The target is a bacterial deaminase/reductase.

Target sequence: MKTEKSRITIHMVSSLDGFIAKKDGSVSWMHSKDTYEKGVELTKEYIAKFLESIDCYIMGSRTYEHAIELGWPYGEIPVFVLTNRNLKTDKKSVQFLSGDLNEIVSDRLKTQYENIWMVGGTMLTKEFLRLGLADEINITIIPTLLGSGTLFFDYIEKEISLHLKDVTAFKDGMVEIVYQIKKE

Starting minibinder: MNIAEFAFLFKYRLRVYGTDIESLEKRLKILEKLAEKYKDNPKMYNFAKNLIEFVKEFIEEVKEEQ

In silico complex, binder last:
Amino acid sequence: MKTEKSRITIHMVSSLDGFIAKKDGSVSWMHSKDTYEKGVELTKEYIAKFLESIDCYIMGSRTYEHAIELGWPYGEIPVFVLTNRNLKTDKKSVQFLSGDLNEIVSDRLKTQYENIWMVGGTMLTKEFLRLGLADEINITIIPTLLGSGTLFFDYIEKEISLHLKDVTAFKDGMVEIVYQIKKE
Amino acid sequence: MNIAEFAFLFKYRLRVYGTDIESLEKRLKILEKLAEKYKDNPKMYNFAKNLIEFVKEFIEEVKEEQ
């Protein structure tokens, strides 16, 4: 029933030069001290609308386990953990799925959810790109050059065309860009 | 794990839902125990320390609004 509005969005946050972490694991660089007077203000109301727009999250098991330990940042929004491991949870918003990714996407995700966010890890994200299962990229760029660290995309081994859907600049110098991924 | 994306959502949820000082201080204690657990794992230690810093800064913001 519900296919043309459903989308899987890769959510990325990185430095301008494409890194998602320093080599030492620090994210201190995500504390922007910049100012851009023309930018959109990140009010509590703006952020709340941003969080509420996400209908579900998908992730790998390592991302799930780290989120449990570090402090669950997904609220009560449905979360699907794609894993062959036998994991258990007392979070009623969490389900563990295994099997063919094409079937999971077509039968479980796109039939029920419109705004589906892929939040990692890197290997699962690359597999979604390789299989043509990702529809959009939403990237937030922090106004910093890190110079080295962990790349979000190391090498995806093909050129993929994108269509620009939206750009938002914020008062703290962050830039959000939404791209649609063009299918072959 | 994409730690930048995790930290981004962590900070966003903190700003929207983290208005209770007592709950924020409980979260801070959990993170401090986690940092001690990872003191021999530099990457996890540094990441936990950054989350602690974010919570401490937010606690001060909430106190200033009261």

All structures and binding outcomes here are computed predictions, not measurements.

The first candidate mutates binder isoleucine 3 to proline and phenylalanine 10 to tyrosine, which is predicted to improve binding. Pro3 keeps target Ala21 and trades Gly25 and Val27 for Ile20; proline generally suits the start of a helix, as here. Tyr10 turns a glancing contact into a hydrogen bond to the target's Leu70 backbone. Either could explain the gain, and both enter the running best.

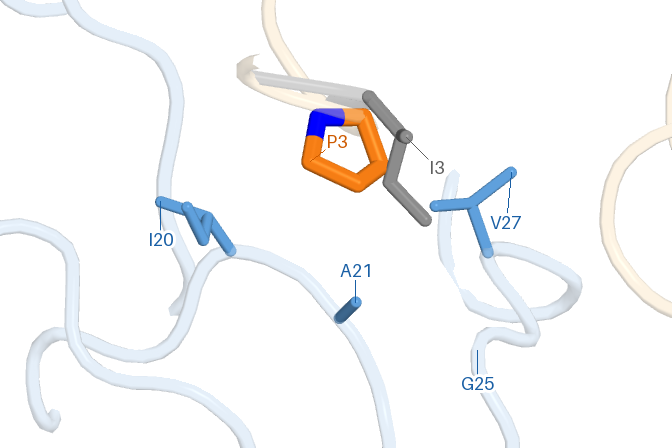
Isoleucine 3 to proline near Ile20, Ala21, Gly25 and Val27, with the old side chain gray, the new orange and target residues blue. The close-ups each come from a single predicted structure, whose polar contacts are dashed; some don't hold up in repeat predictions, and the text doesn't count them.

If alanine 48 is mutated to threonine, predicted binding is comparable. This third-helix position goes from no stable contact to grazing target Leu70, apparently too little to matter. Ala48 stays.

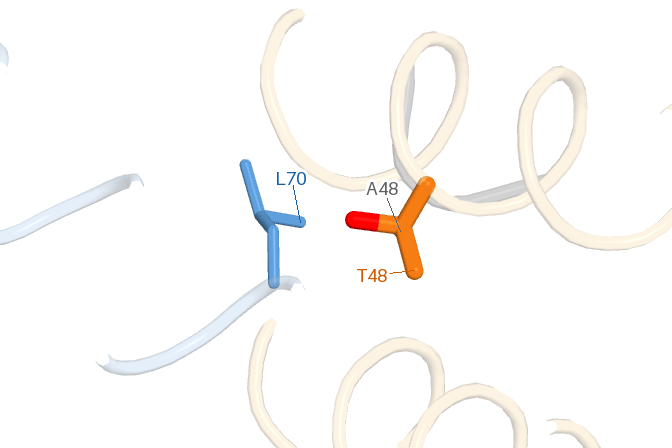
Alanine 48 to threonine beside target Leu70.

Consider methionine 1 to alanine, phenylalanine 8 to valine and proline 42 to histidine, which together make predicted binding much worse. Phe8, in the first helix, lies against target His11, Val13, Phe50 and Thr140; valine retains only His11 and meets Met12 and Trp117 as the binder shifts. Ala1 loses target Leu70, and His42 makes no lasting contact. Removing the aromatic ring is a plausible cause, though not isolated. None is kept.

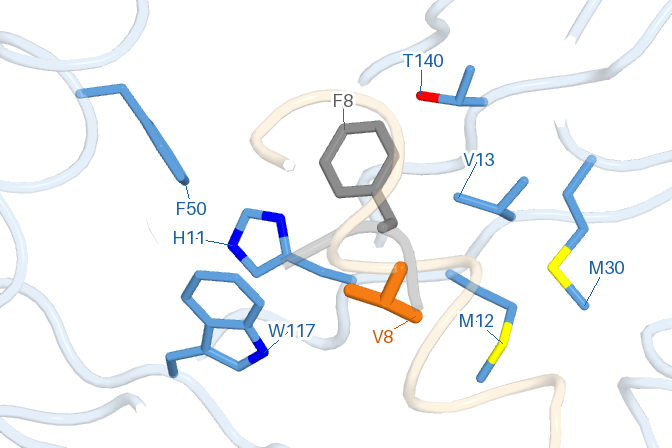
Phenylalanine 8 to valine among target His11, Val13, Phe50 and Thr140.

In terms of predicted binding, combining glutamate 5 to threonine, arginine 13 to phenylalanine and phenylalanine 47 to leucine is an improvement over the running best. Thr5 hydrogen bonds to the target's His11 backbone and still touches Val119. Phe13 extends from target Pro73 to Gly75, a loop surface suited to a flat ring, while Leu47 keeps Leu70 but releases Val27. Binder Ala4, Ala7 and Phe8 also gain target Met30. All three mutations carry forward, with no individual credit.

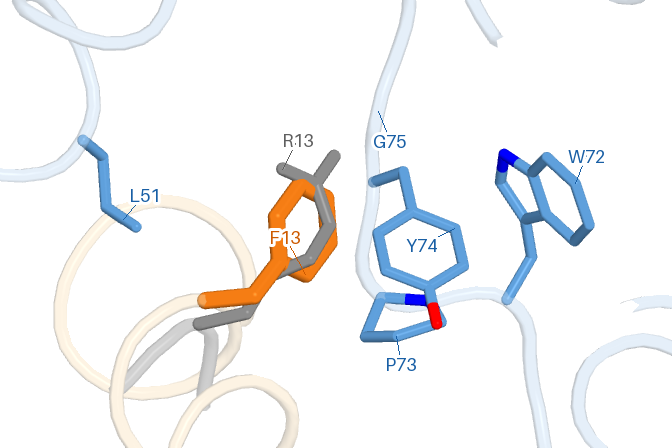
Arginine 13 to phenylalanine near target Pro73, Tyr74 and Gly75.

Carrying alanine 4 to asparagine and asparagine 50 to isoleucine, the binder is about unchanged in predicted binding. Asn4 hydrogen bonds to the backbone of target Val13 and Ile20 but loses Trp29. Ile50 exchanges hydrogen bonds with target Ser26, Val27 and Ser28 for nonpolar contact with Val27 and Met30. Gains and losses may cancel, and neither is adopted.

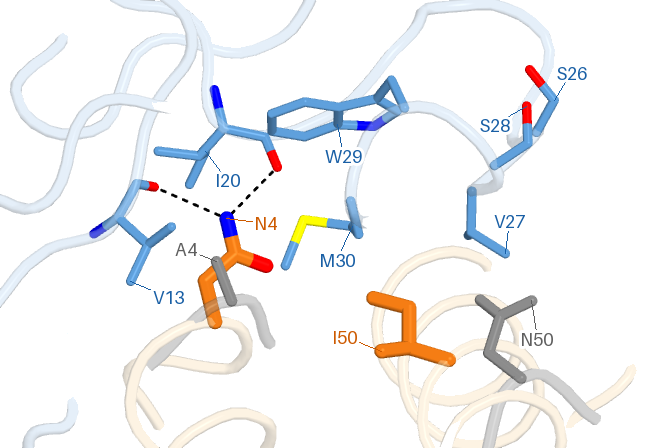
Alanine 4 to asparagine and asparagine 50 to isoleucine, with target Val13, Ile20 and Ser26 through Met30.

Mutating tyrosine 17 to methionine and alanine 48 to methionine is likely to be highly detrimental to binding, relative to the running best. Met17 loses the ring's contact with target Leu51, while Met48 presses against Leu70. Binder Phe8 also leaves target Phe50. Lost hydrophobic coverage or crowding at position 48 could be responsible, and both mutations are dropped.

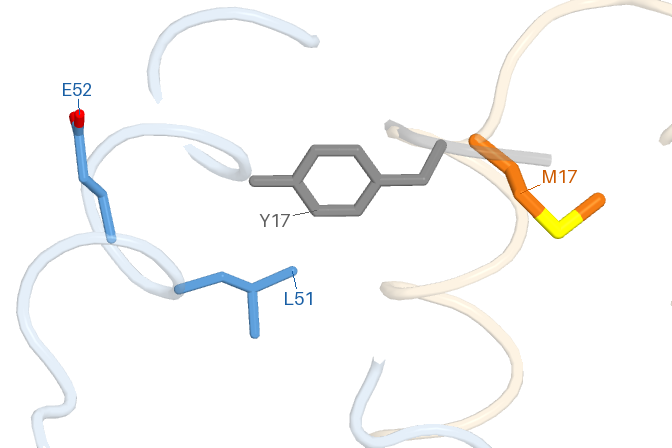
Tyrosine 17 to methionine near target Leu51 and Glu52.

Proline 42 to glutamate is worth a look because it barely moves predicted binding. Proline only skims target Asp24, whereas glutamate brings a like charge against it. Any repulsion seems minor at this site. Pro42 stays.

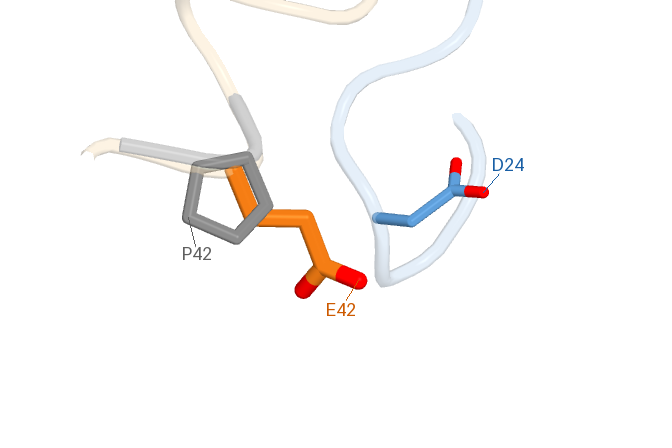
Proline 42 to glutamate beside target Asp24.

If threonine 5 is mutated to arginine, phenylalanine 13 to methionine and arginine 27 to lysine, binding is likely to be poorer. Arg5 replaces the hydrogen bond to target His11 with bonds to Tyr74 and the Val119 backbone. Met13 trades target Gly75 for Leu51, and Lys27 loses a faint touch on Gly71 and Trp72. The contacts single out no cause, and the running best stands.

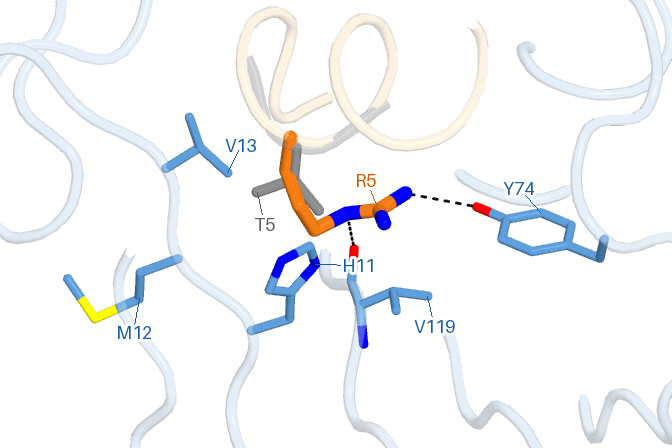
Threonine 5 to arginine among target His11, Val13, Tyr74 and Val119.

Consider threonine 5 to tyrosine with leucine 47 to valine, a pair that sharply worsens predicted binding. Tyr5 still hydrogen bonds to target His11 and adds Met12, while Val47 still reaches Leu70. However, binder Asn2, Pro3 and Leu9 lose target Phe152, Ile20 and His11, respectively, suggesting that the bulky ring unsettles the first helix. Neither is kept.

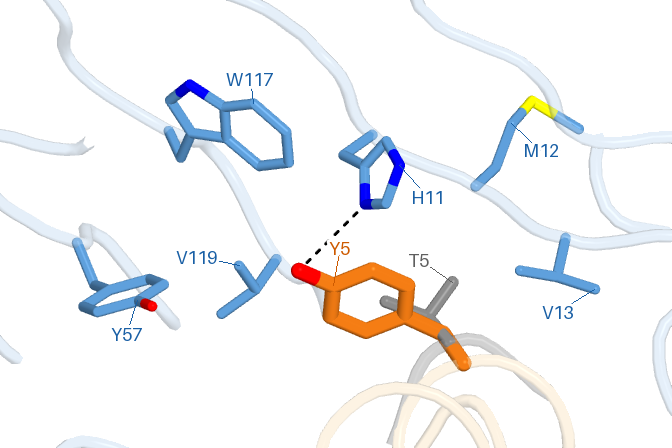
Threonine 5 to tyrosine near target His11, Met12 and Val119.

For predicted binding, the combination of threonine 5 to glutamate, tyrosine 12 to lysine and phenylalanine 13 to tyrosine is neither a gain nor a loss. Glu5 hydrogen bonds to target His11, and Tyr13 covers Pro73 and Gly75 as phenylalanine does. Lys12 loses target Leu51 but keeps Ile47 and Phe50, probably through its aliphatic stem. The running best is unchanged.

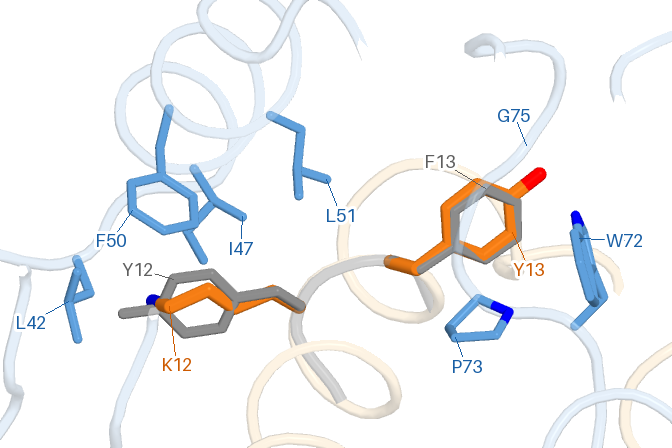
Tyrosine 12 to lysine and phenylalanine 13 to tyrosine, with target Ile47, Phe50, Leu51, Pro73 and Gly75.

With alanine 4 mutated to glycine and leucine 51 to isoleucine, the binder is impaired in predicted binding. Gly4 preserves the backbone hydrogen bond to target Ile20 but loses alanine's packing against Val13, Ile20, Trp29 and Met30. Ile51 only brushes target Leu70, which leucine contacts properly. Both changes thin the hydrophobic contact, a likely reason for the decline, and both are discarded.

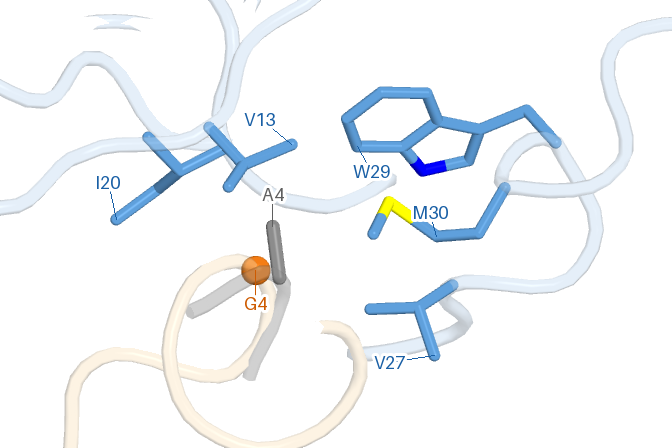
Alanine 4 to glycine among target Val13, Ile20, Trp29 and Met30.

Lysine 43 to glutamine is likely to be neutral for binding. Both side chains rest on target Gly25, so the positive charge appears dispensable. Lys43 stays.

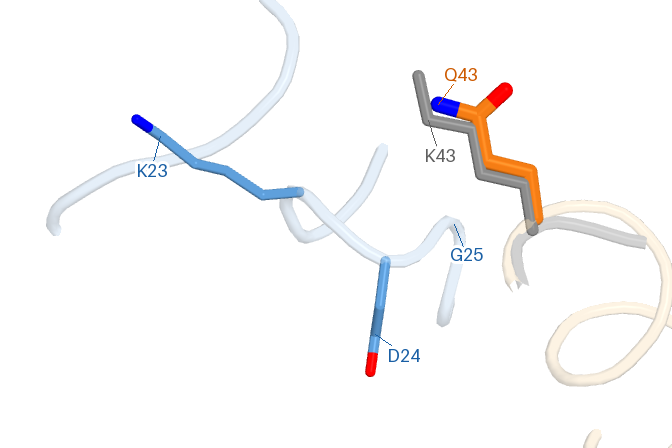
Lysine 43 to glutamine near target Lys23, Asp24 and Gly25.

The candidate with phenylalanine 6 to tryptophan, arginine 27 to valine and tyrosine 38 to asparagine merits a look because it severely impairs predicted binding. No reliable bound arrangement emerges, so the new contacts are unknown. In the running best, Phe6 fits against target Ala67, Leu70 and Pro73, Tyr38 hydrogen bonds to Glu69, and Arg27 skims Gly71 and Trp72. Tryptophan may overfill its site, or asparagine may fall short of Glu69. None carries forward.

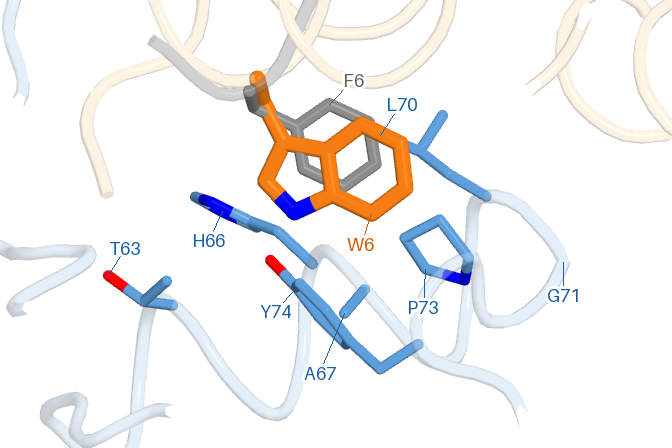
Phenylalanine 6 to tryptophan near target Ala67, Leu70 and Pro73.

If leucine 9 is mutated to tyrosine, binding is expected to be poorer. The ring keeps target His11 and adds Phe50 and Trp117, but binder Thr5 moves from His11 and Val119 toward Met12 and Val13. The added bulk seems to displace the helix at a net cost, so Leu9 stays.

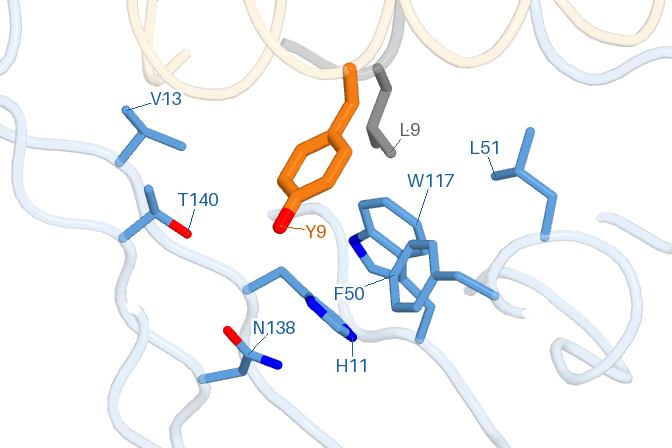
Leucine 9 to tyrosine among target His11, Phe50 and Trp117.

Consider asparagine 46 to tyrosine with leucine 47 to threonine, which worsens predicted binding. Tyr46 gives up the hydrogen bond to the target's Asp24 backbone and spreads across the region from Ala21 to Trp29, bonding to Ser26 and Trp29. Thr47 still touches target Leu70, with a more polar side chain. Binder Ala4 loses its backbone bond to target Ile20, so the new contacts may come at the first helix's expense. Neither is adopted.

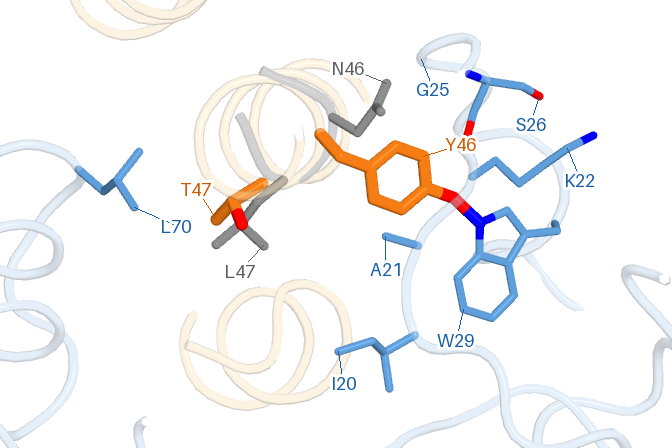
Asparagine 46 to tyrosine and leucine 47 to threonine near target Ala21, Ser26, Trp29 and Leu70, with the old binder laid onto the new pose.

In terms of predicted binding, leucine 34 to threonine is an improvement over the running best. In the second helix, leucine lies against target Glu69 and Leu70. Threonine releases Leu70 but hydrogen bonds to the Glu69 backbone, suggesting that a small polar group suits this spot better. Thr34 carries forward.

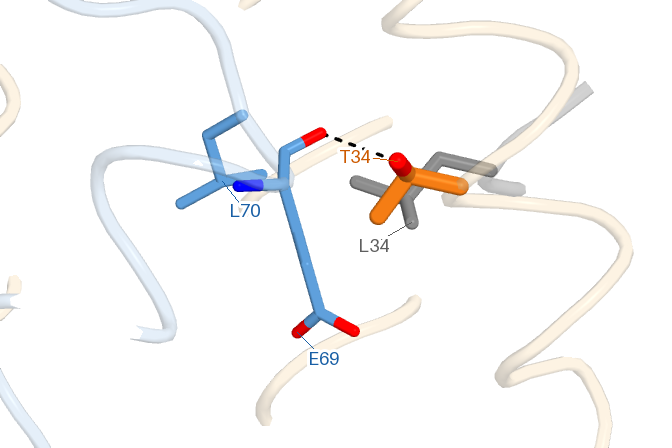
Leucine 34 to threonine beside target Glu69 and Leu70.

Carrying isoleucine 30 to lysine and leucine 47 to isoleucine, the binder is essentially unchanged in predicted binding. Lys30 replaces slight contacts with a hydrogen bond to the target's Ile68 backbone and packing against Gly71, while Ile47 retains Leu70. Binder Tyr38 loses its hydrogen bond to target Glu69, perhaps offsetting the gain. The running best stands.

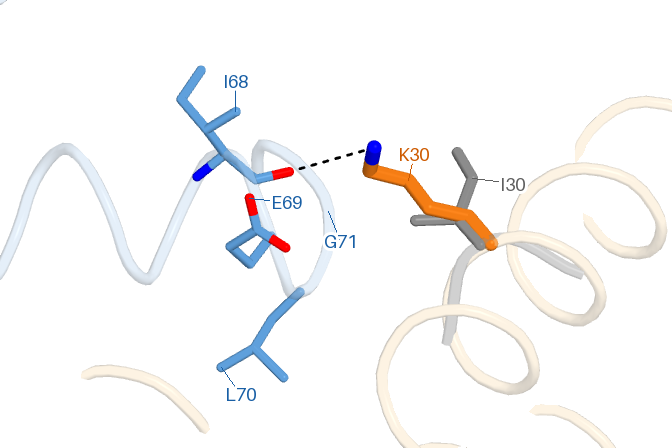
Isoleucine 30 to lysine near target Ile68 through Gly71.

Mutating alanine 4 to tryptophan and arginine 15 to tryptophan is likely to be very detrimental to binding. Trp4 reaches target Ile142 and Leu146 but loses Met30 and the backbone bond to Ile20. Trp15 extends from target Ile47 to Thr43 and Lys44. Binder Thr5 and Phe8 also lose interactions with target His11, consistent with an oversized residue at position 4 dislodging the helix. Neither is kept.

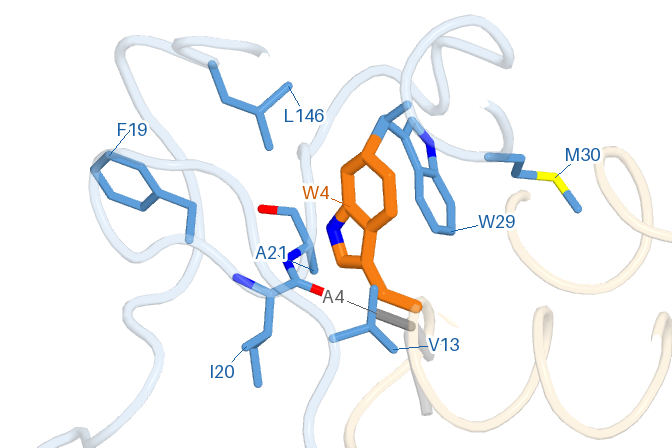
Alanine 4 to tryptophan among target Val13, Ile20, Trp29, Met30 and Leu146.

The best design overall carries Pro3, Thr5, Tyr10, Phe13, Thr34 and Leu47, and is predicted to bind far better than the start, with a confidently modelled interface.

Final sequence: MNPATFAFLYKYFLRVYGTDIESLEKRLKILEKTAEKYKDNPKMYNLAKNLIEFVKEFIEEVKEEQ

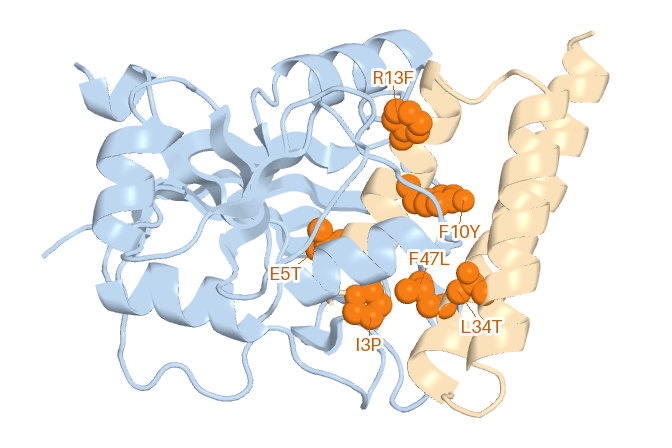
The final complex, with the target pale blue, the binder pale orange and side chains that differ from the start as orange spheres.

The predictions favor a closely seated first helix. Binder position 4 suits alanine, which touches target Val13, Ile20, Trp29 and Met30 while bonding to the Ile20 backbone; asparagine is tolerated alongside Ile50. Position 5 takes threonine or glutamate to hydrogen bond with target His11, and position 9 prefers leucine to tyrosine. The favored designs keep Phe6 against target Ala67, Leu70 and Pro73, Phe8 against Val13 and Phe50, an aromatic residue at 13 over Pro73 and Gly75, and Tyr17 on Leu51, although these are only varied in combination.

Around target Leu70, the predictions favor nonpolar side chains, with leucine or isoleucine at binder position 47 and leucine at 51. Polar partners suit the neighboring groups: binder Tyr10 bonds to the Leu70 backbone and Thr34 to the Glu69 backbone, while Lys37 and Tyr38 also engage Glu69. Binder positions 42 and 43 appear permissive. The changes to avoid are tyrosine at 9 and, on the evidence of combined mutations, glycine at 4, large side chains at 4, 5 or 46, tryptophan at 6 and a small residue at 8. Extra contacts bring no predicted benefit in the candidates where they disturb the first helix.